The starting design was a 72-residue minibinder set against a PH domain-containing protein from Bacillota.

Target sequence: MINFSENAVFNLKPIDEKAVQQDVTKLFVDGEIIIGAYKTIRDQVVFTNKRIITIDVQGITGKRKDFSTLPYSKLQYFSVQTPGFAEFIPDCEMELFFTNGFKARFEFKGNCNIIELGRILSQYVLA

Starting binder sequence: DDDSMSVKVTRESDNRWLVEVTITLAKAGLVVVYRFQPSRDDTDDAAAPLQREAERFAQTEWDEFRAARRAR

Backbone model:
């Protein structure tokens, strides 16, 4: 029996691509670029032009990292939630559902333009 | 089976509202939902301005998605 798991990452704040975990770029294919990157205290979520990569830092020492790949070609549904219509809004959420029943949920803090992120995501899903 | 968009405005509490915009791109197999939670004064006519604002947002997103699909 395969159990579907739910990934939820809270308190994501935008970071510059130079601050992205270096091991992530080792996973890239030809032509893959970062379009947005976010972090918590320990974890990162990286949006590329092909997929979402999550970096889950494990253990007391933080030496173990789990990388998860969420390709846009398998995305069926996403939703964004924001307190208002303005671009400058804290406490935004994104939920994503993929064809295999996998779901991810991201909570963003600070100045995150979740509407623009959703448009970029849609562009790559529709491409 | 056709693409669609819809807007729903619901009052959640005194000055809290839920505005939900749903865009379904049926041929692409994609559904996008925007949930806004604006604060507005508790007045009888607060829903209509929110409806109009949400409809303008929805039309903009609708046009963007259709333009992106046509570029293929």
């Amino acid at each position: 029996m395969i159990n579907f798991s739910e990934n939820a990452v809270f308190n994501l704040k935008p970071i510059d691509e130079k601050a992205v975990q270096q091991d992530v770029t080792k996973l890239f294919v030809d032509g893959e670029i970062i379009i947005g990157a976010y972090k918590t205290i320990r974890d990162q979520v990286v949006f590329t032009n092909k997929r979402i990569i999550t970096i889950d830092v494990q253990g007391i020492t933080g030496k173990r990292k789990d990388f998860s790949t969420l390709p846009y070609s398998k995305l069926q549904y996403f939703s964004v939630q924001t307190p208002g219509f303005a671009e400058f809004i804290p406490d935004c959420e994104m939920e994503l559902f993929f064809t295999n029943g996998f779901k991810a949920r991201f909570e963003f803090k600070g100045n995150c333009n979740i509407i623009e992120l959703g448009r970029i995501l849609s562009q790559y899903v529709l491409a | 089976d056709d693409d669609s968009m819809s807007v729903k405005v619901t009052r959640e509490s005194d000055n809290r509202w839920l505005v939900e915009v749903t865009i379904t791109l049926a041929k692409a197999g994609l559904v996008v939902v925007y949930r806004f939670q604006p604060s507005r004064d508790d007045t009888d006519d607060a829903a209509a301005p929110l409806q109009r604002e949400a409809e303008r947002f929805a039309q903009t997103e609708w046009d963007e998605f259709r333009a992106a699909r046509r570029a293929r």

All structures were computed, and whether a change strengthened or weakened binding was likewise a prediction, untested by experiment.

The binder's third strand lay along a target strand, with binder V31, V33, R35 and Q37 making backbone hydrogen bonds across the target's Q76 to P83 stretch. The side chains of binder L30, V32, Y34 and F36 rested on target residues including F78, V80, I115 and V125. Binder V19, F36, E53 and A54 surrounded F85 in a target loop. The binder's helix ran beside a target helix, where binder F57 met I115, E61 formed a salt bridge with R119, and F65 met S122 and L126. Binder L25 and R72 also reached target L126.

Each step applied substitutions to the working design, the best found up to that point, and was compared with it.

## Step 1: V33→H

With V33→H in the third strand, predicted affinity was essentially unchanged. Histidine kept the valine's backbone pairing and its packing against target Y77 and S79, and added a hydrogen bond to Y77. Binder R35, however, traded its hydrogen bonds with Y77 and S79 for one with Q81, and binder Q37 lost its backbone bond to P83. Gains and losses may have cancelled, and valine was retained.

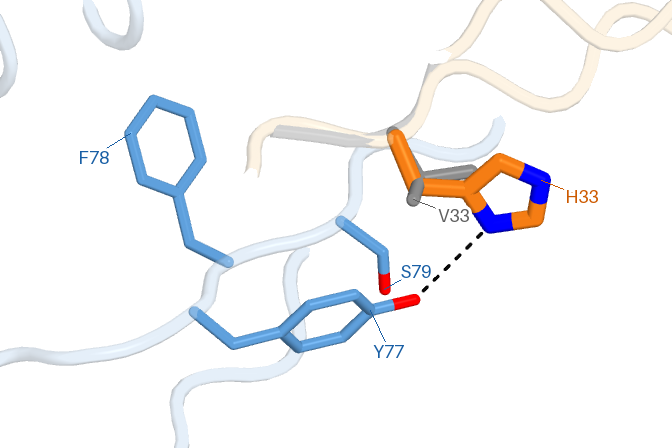
V33→H beside target Y77, F78 and S79, with the old side chain in gray, the new one in orange and target residues in blue. These views use one predicted model apiece and draw its polar contacts as dashes; the text follows the consensus of the predictions, so the two can differ.

## Step 2: F57→R/R72→L

The pair F57→R/R72→L ranked far worse and was discarded. No reliable binding mode emerged, so new contacts could not be assigned. The first substitution put a charge where the binder helix had covered hydrophobic target I115. The second removed the terminal arginine that had hydrogen-bonded to the backbone of target L126 and A127. Either could have been responsible.

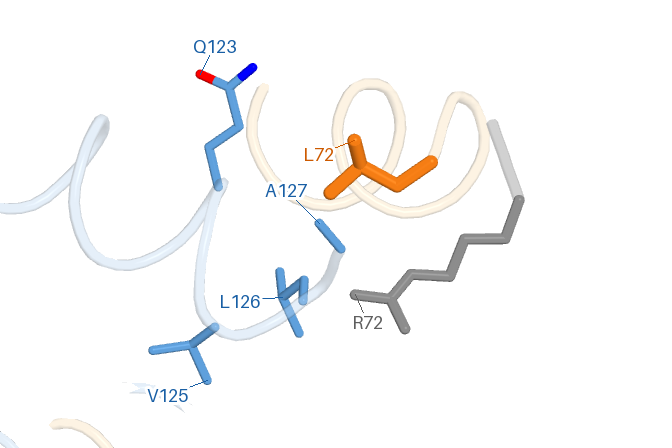
R72→L near target Q123, V125, L126 and A127, with the variant overlaid on the earlier pose.

## Step 3: V32→W/T60→D

After V32→W/T60→D, the modelled interface deteriorated sharply, leaving the binder's placement uncertain. Binder V32 had sat against target F78, where tryptophan may have been too bulky for the strands to pair. T60, in the helix, had only grazed target R119, and any attraction between aspartate and that arginine did not rescue the pair. Neither substitution was kept.

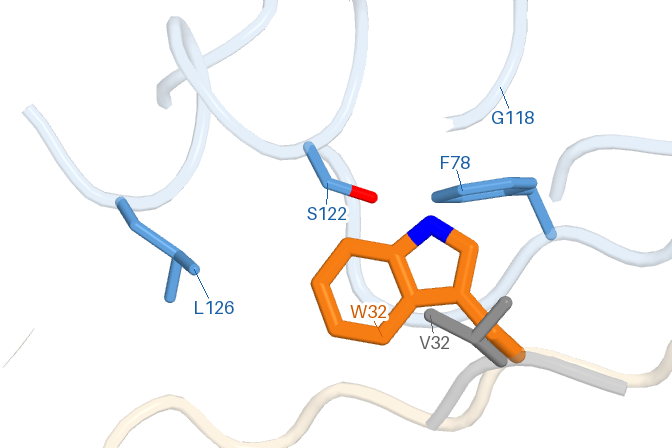
V32→W superimposed on the earlier pose, among target F78, G118, S122 and L126.

## Step 4: E64→F/A68→L

Predicted affinity was higher with E64→F/A68→L, both in the binder helix. E64 had made no consistent contact, whereas phenylalanine lay against target R119, whose long side chain and flat guanidinium group can accommodate an aromatic ring. A68 had scarcely reached target L126, but leucine contacted S122, Q123 and L126. Binder E61 lost its packing with R119 but kept the salt bridge. Fuller coverage of the target helix probably explained the gain, though the two contributions were not separated. Both substitutions entered the working design.

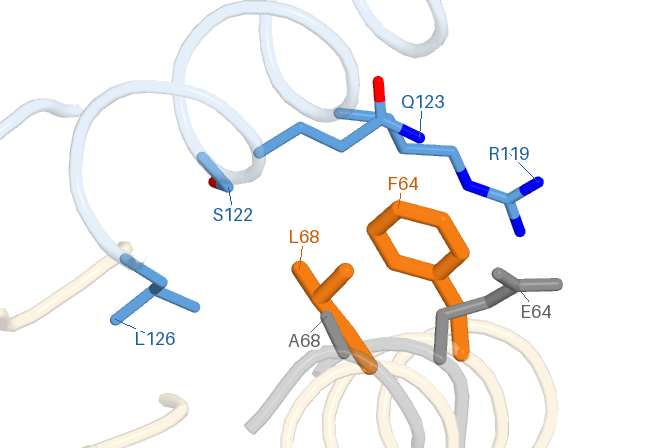
E64→F and A68→L facing target R119, S122, Q123 and L126.

## Step 5: R40→M/E61→D

R40→M/E61→D lowered predicted affinity and was not adopted. Binder loop position 40 had no regular contact with the target as either residue. Aspartate at 61 preserved the salt bridge to target R119, although its shorter reach may have made the geometry less favorable. Nearby, target L126 lost contact with binder L68 and gained it with F65, while binder Q37 settled against target Q81. These shifts identified no clear cause.

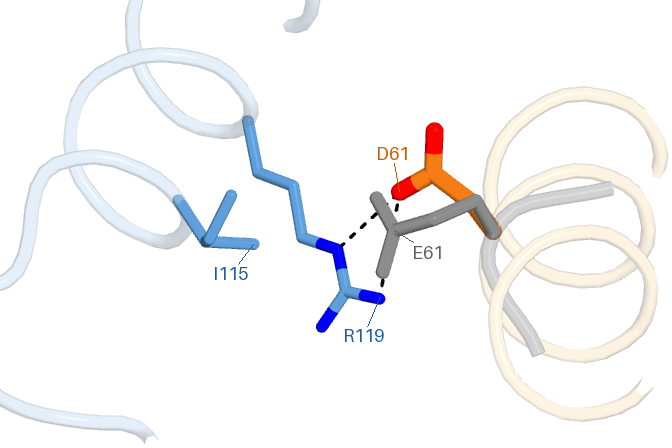
E61→D with target I115 and R119.

## Step 6: Y34→W

On its own, Y34→W ranked worse. The binder's tyrosine had reached from the third strand to both V80 on the target strand and I115 on the target helix, whereas tryptophan contacted only V80. The larger ring system may have fitted less well between these two elements, and tyrosine stayed.

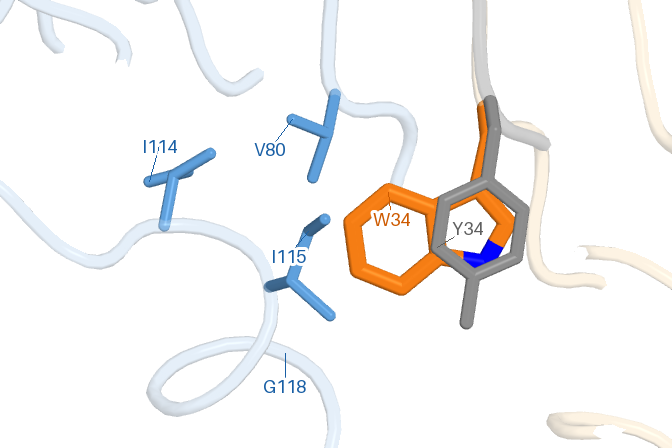
Y34→W among target V80, I114, I115 and G118.

## Step 7: Y34→D

Y34→D at the same position ranked far worse, yielding no trustworthy model of the complex. Aspartate would withdraw the ring from target V80 and I115 and leave a charge beside these hydrophobic side chains. It is also a poor strand former. The substitution was rejected.

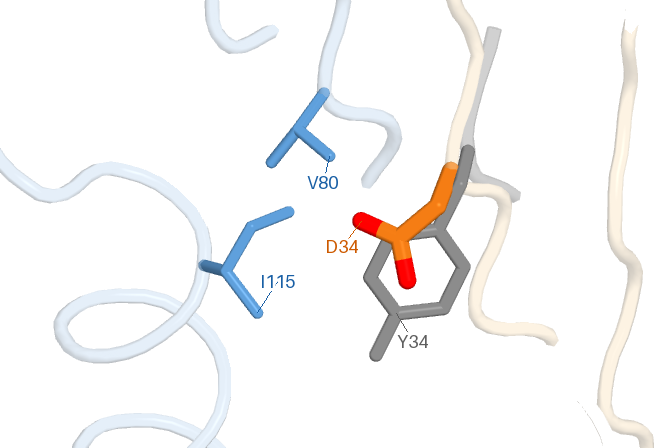
Y34→D near target V80 and I115, shown by placing the variant on the earlier pose.

## Step 8: R40→E

The charge reversal R40→E left the modelled interface about as good as before. Neither side chain engaged the target consistently, so this binder loop position appeared tolerant. That hinted that E61→D had been the costly part of step 5, without establishing it. The working design kept arginine.

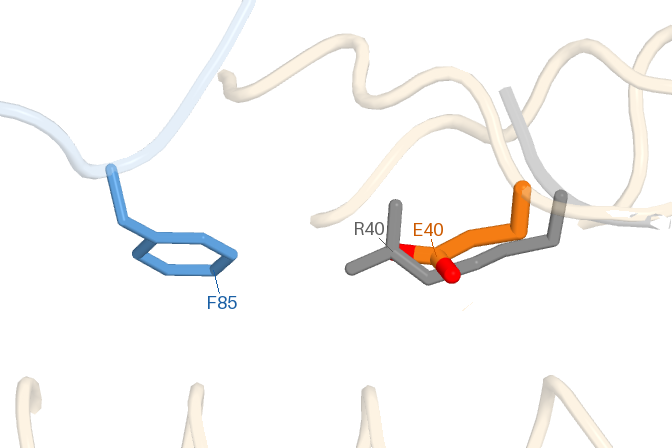
R40→E with target F85.

## Step 9: L25→I

L25→I, in the binder's second strand, made no appreciable difference to predicted affinity. Leucine had rested on target L126, which the β-branched isoleucine only brushed. Binder F65 gained contact with L126 and may have compensated. Leucine was retained.

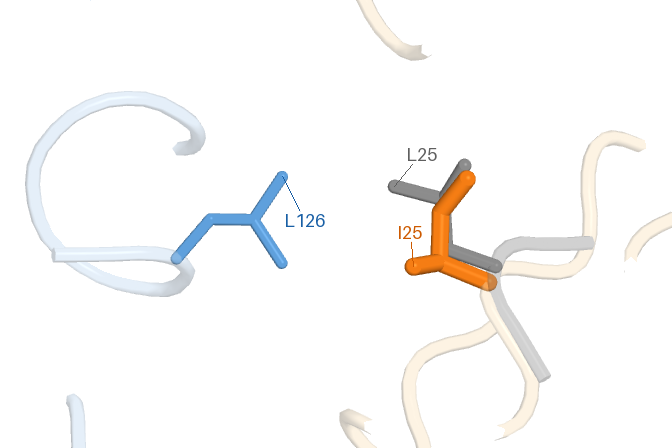
L25→I beside target L126.

## Step 10: V33→N/Y34→L

The modelled interface deteriorated with V33→N/Y34→L, and the pair was dropped. Asparagine preserved the backbone bonds to target F78 and V80 and the contacts with Y77 and S79. Leucine touched V80 but not I115, and binder R35 lost its hydrogen bond to target S79. Loss of the aromatic ring and asparagine's low strand propensity were both plausible causes.

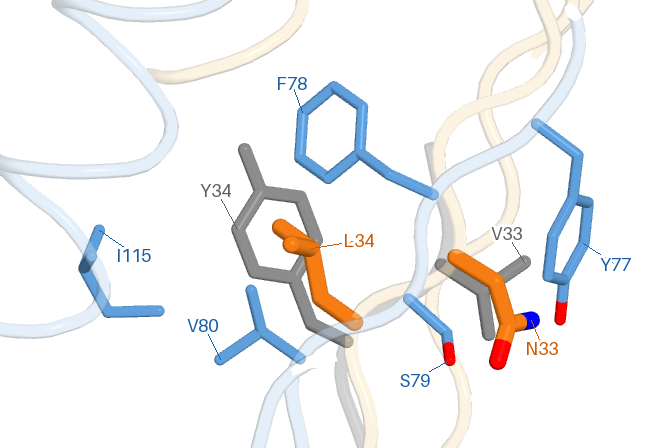
V33→N and Y34→L opposite target Y77, F78, S79, V80 and I115.

## Step 11: P38→E/E61→D

P38→E/E61→D gave lower predicted affinity. In the binder loop, proline had only skimmed target P83, while glutamate lay against G84 and F85 and hydrogen-bonded to the F85 backbone. D61 again held the salt bridge to target R119, and binder F65 gained contact with L126. The added contacts did not explain a decline. Losing proline's rigidity or shortening residue 61 may have outweighed them, and neither substitution was carried forward.

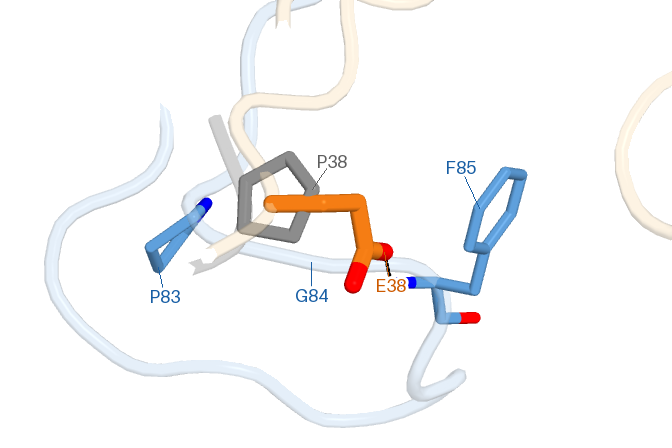
P38→E alongside target P83, G84 and F85.

## Step 12: A54→G/R69→D

With A54→G/R69→D in the helix, the modelled interface improved. Binder A54 by then had no steady contact, and glycine made only a marginal one with target F85. Position 69 stayed clear of the target as either residue. Binder Q37 gained packing with target Q81, and F65 with L126, but both shifts had also accompanied the decline in step 5. The contacts therefore left the gain unexplained. Both substitutions joined the working design.

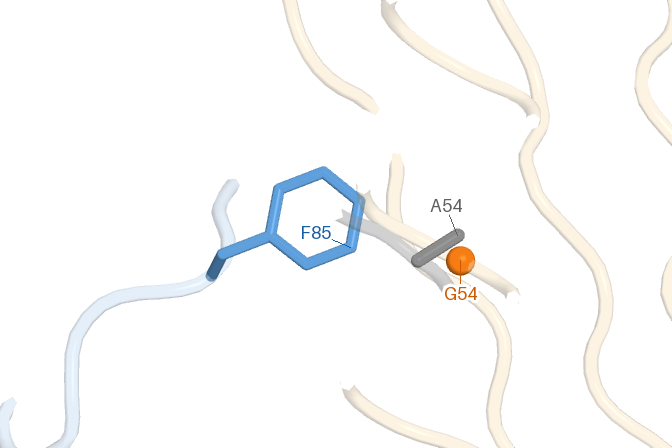
A54→G near target F85.

## Step 13: L30→E/F64→R

L30→E/F64→R ranked far worse, and the binder could no longer be placed with confidence. Binder L30 had covered target F78 and V125, a hydrophobic patch ill suited to a carboxylate. Arginine at 64 replaced the ring lying on target R119 with a like charge. Both changes were chemically unfavorable in principle, and both were discarded.

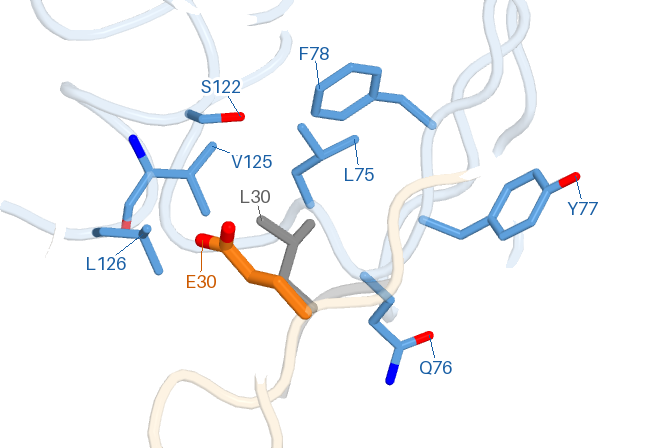
L30→E among target Q76, F78, S122, V125 and L126, with the variant mapped onto the earlier pose.

## Step 14: V32→A/E61→V

Predicted affinity was lower for V32→A/E61→V, which was not kept. Alanine still touched target F78, though with less surface to offer than valine. Valine at 61 lost the salt bridge to target R119 and made no lasting contact in its place. Binder Y34 also left target I115, while binder F36 picked up I114 and L50 picked up F85. The missing charge pair and the smaller strand residue could each have contributed.

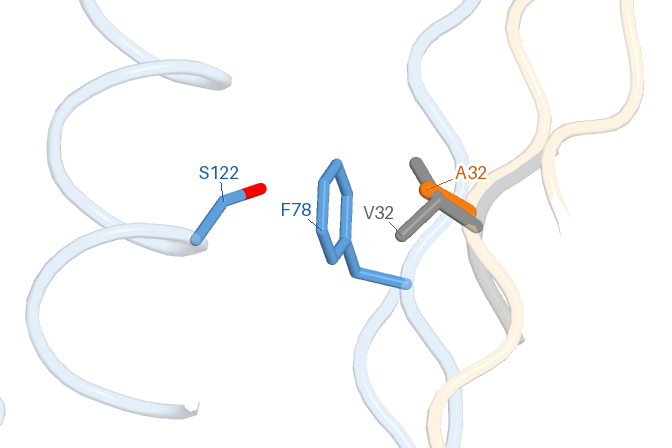
V32→A with target F78 and S122.

## Step 15: F65→L

The single substitution F65→L gave much higher predicted affinity and passed into the working design. The binder's phenylalanine had pressed on target S122 and L126, which leucine touched only lightly. Binder L68 gained contact with S122, while L30 lost target F78 and Y34 lost I115. The contacts alone did not account for so large a gain. One possibility was that the smaller side chain let the two helices settle together more comfortably.

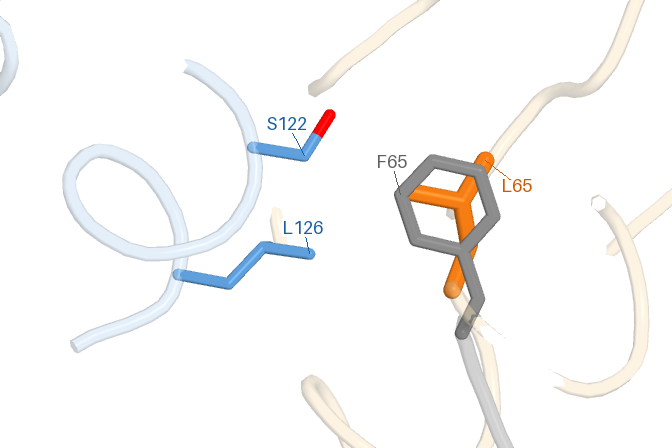
F65→L opposite target S122 and L126.

## Step 16: Y34→W/Q37→R

Y34→W/Q37→R ranked worse and was set aside. This time tryptophan reached target I115 and G118 as well as V80, so a missing I115 contact could not be a general explanation for declines at position 34. Arginine kept the glutamine's hydrogen bonds to target Q81 and the T82 backbone but lost its packing on Q81. Binder R35 lost its bond to target S79, and E61 its packing with R119. The bulkier residues may have disturbed their neighbors.

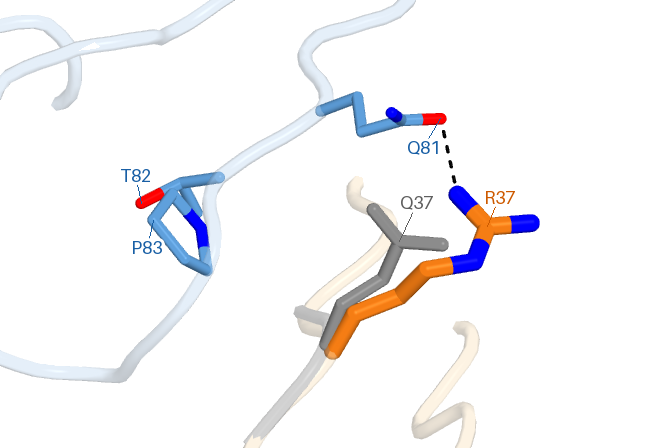
Q37→R beside target Q81, T82 and P83.

## Step 17: L65→Y/R72→Y

The modelled interface deteriorated greatly with L65→Y/R72→Y, and the pair was rejected. Binder Y65 packed against target S122 and L126 and hydrogen-bonded to S122. Y72 kept the arginine's contact with A127 but not with L126. Binder L30 regained target F78 and Y34 regained I115, while L30 lost L126 and L68 lost S122, largely reversing the shifts of step 15. This was consistent with an aromatic ring being too large at 65, although R72→Y may have shared the blame.

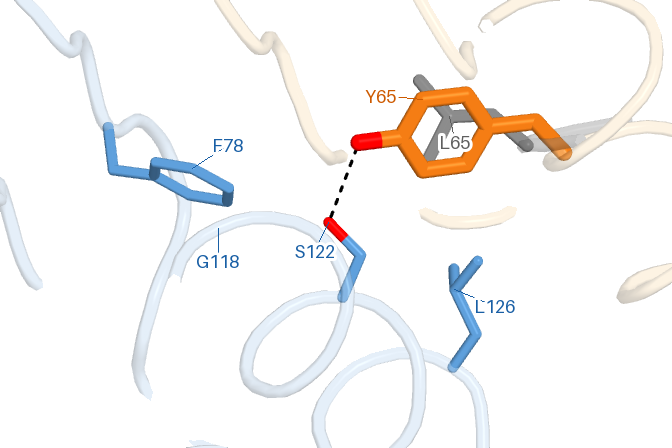
L65→Y among target F78, G118, S122 and L126.

## The final design and the target's preferences

The best design was the one reached in step 15, carrying A54→G/E64→F/F65→L/A68→L/R69→D. It ranked far better than the starting design, and its interface was predicted with confidence.

Final binder sequence: DDDSMSVKVTRESDNRWLVEVTITLAKAGLVVVYRFQPSRDDTDDAAAPLQREGERFAQTEWDFLRALDRAR

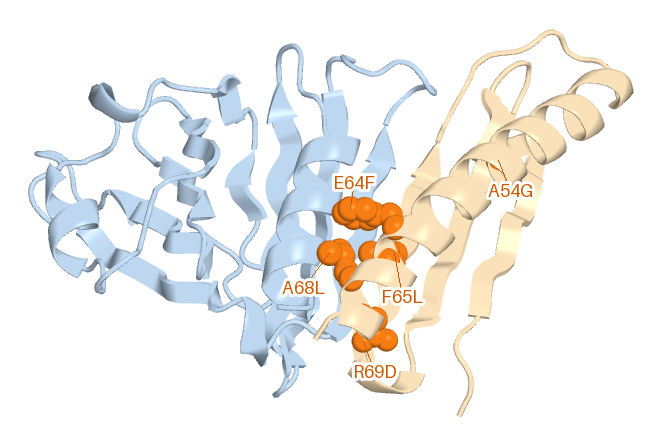
The whole final complex, with the target in pale blue, the binder in pale orange and the side chains that differ from the start as orange spheres.

The predictions favored a binder strand paired with target Q76 to T82 through the backbones of positions 31, 33, 35 and 37. Its hydrophobic face comprised L30 against target V125 and L126, V32 against F78, Y34 against V80, and F36 against I115 and F85. Tyrosine ranked above both replacements tried alone at 34. On the other face, position 33 accepted valine or histidine, and the polar R35 and Q37 supplied hydrogen bonds to target Y77, S79 and Q81.

Along the target helix, the predictions favored F57 on I115, a glutamate at 61 and an aromatic ring at 64 on R119, and leucines at 65 and 68 near S122 and L126, with R72 at the end of the chain. The preference for leucine over phenylalanine at 65 was the clearest single gain, whereas the evidence for the other helix positions came from paired substitutions.

The predictions argued against charges at the hydrophobic positions 30, 34 and 57, tryptophan at 32 or 34, aromatic bulk at 65, and shortening or neutralizing E61. Of these, only the effects at 34 and of phenylalanine at 65 were isolated. Added contacts did not reliably raise predicted affinity, and the target appeared to favor side chains sized to fit their place.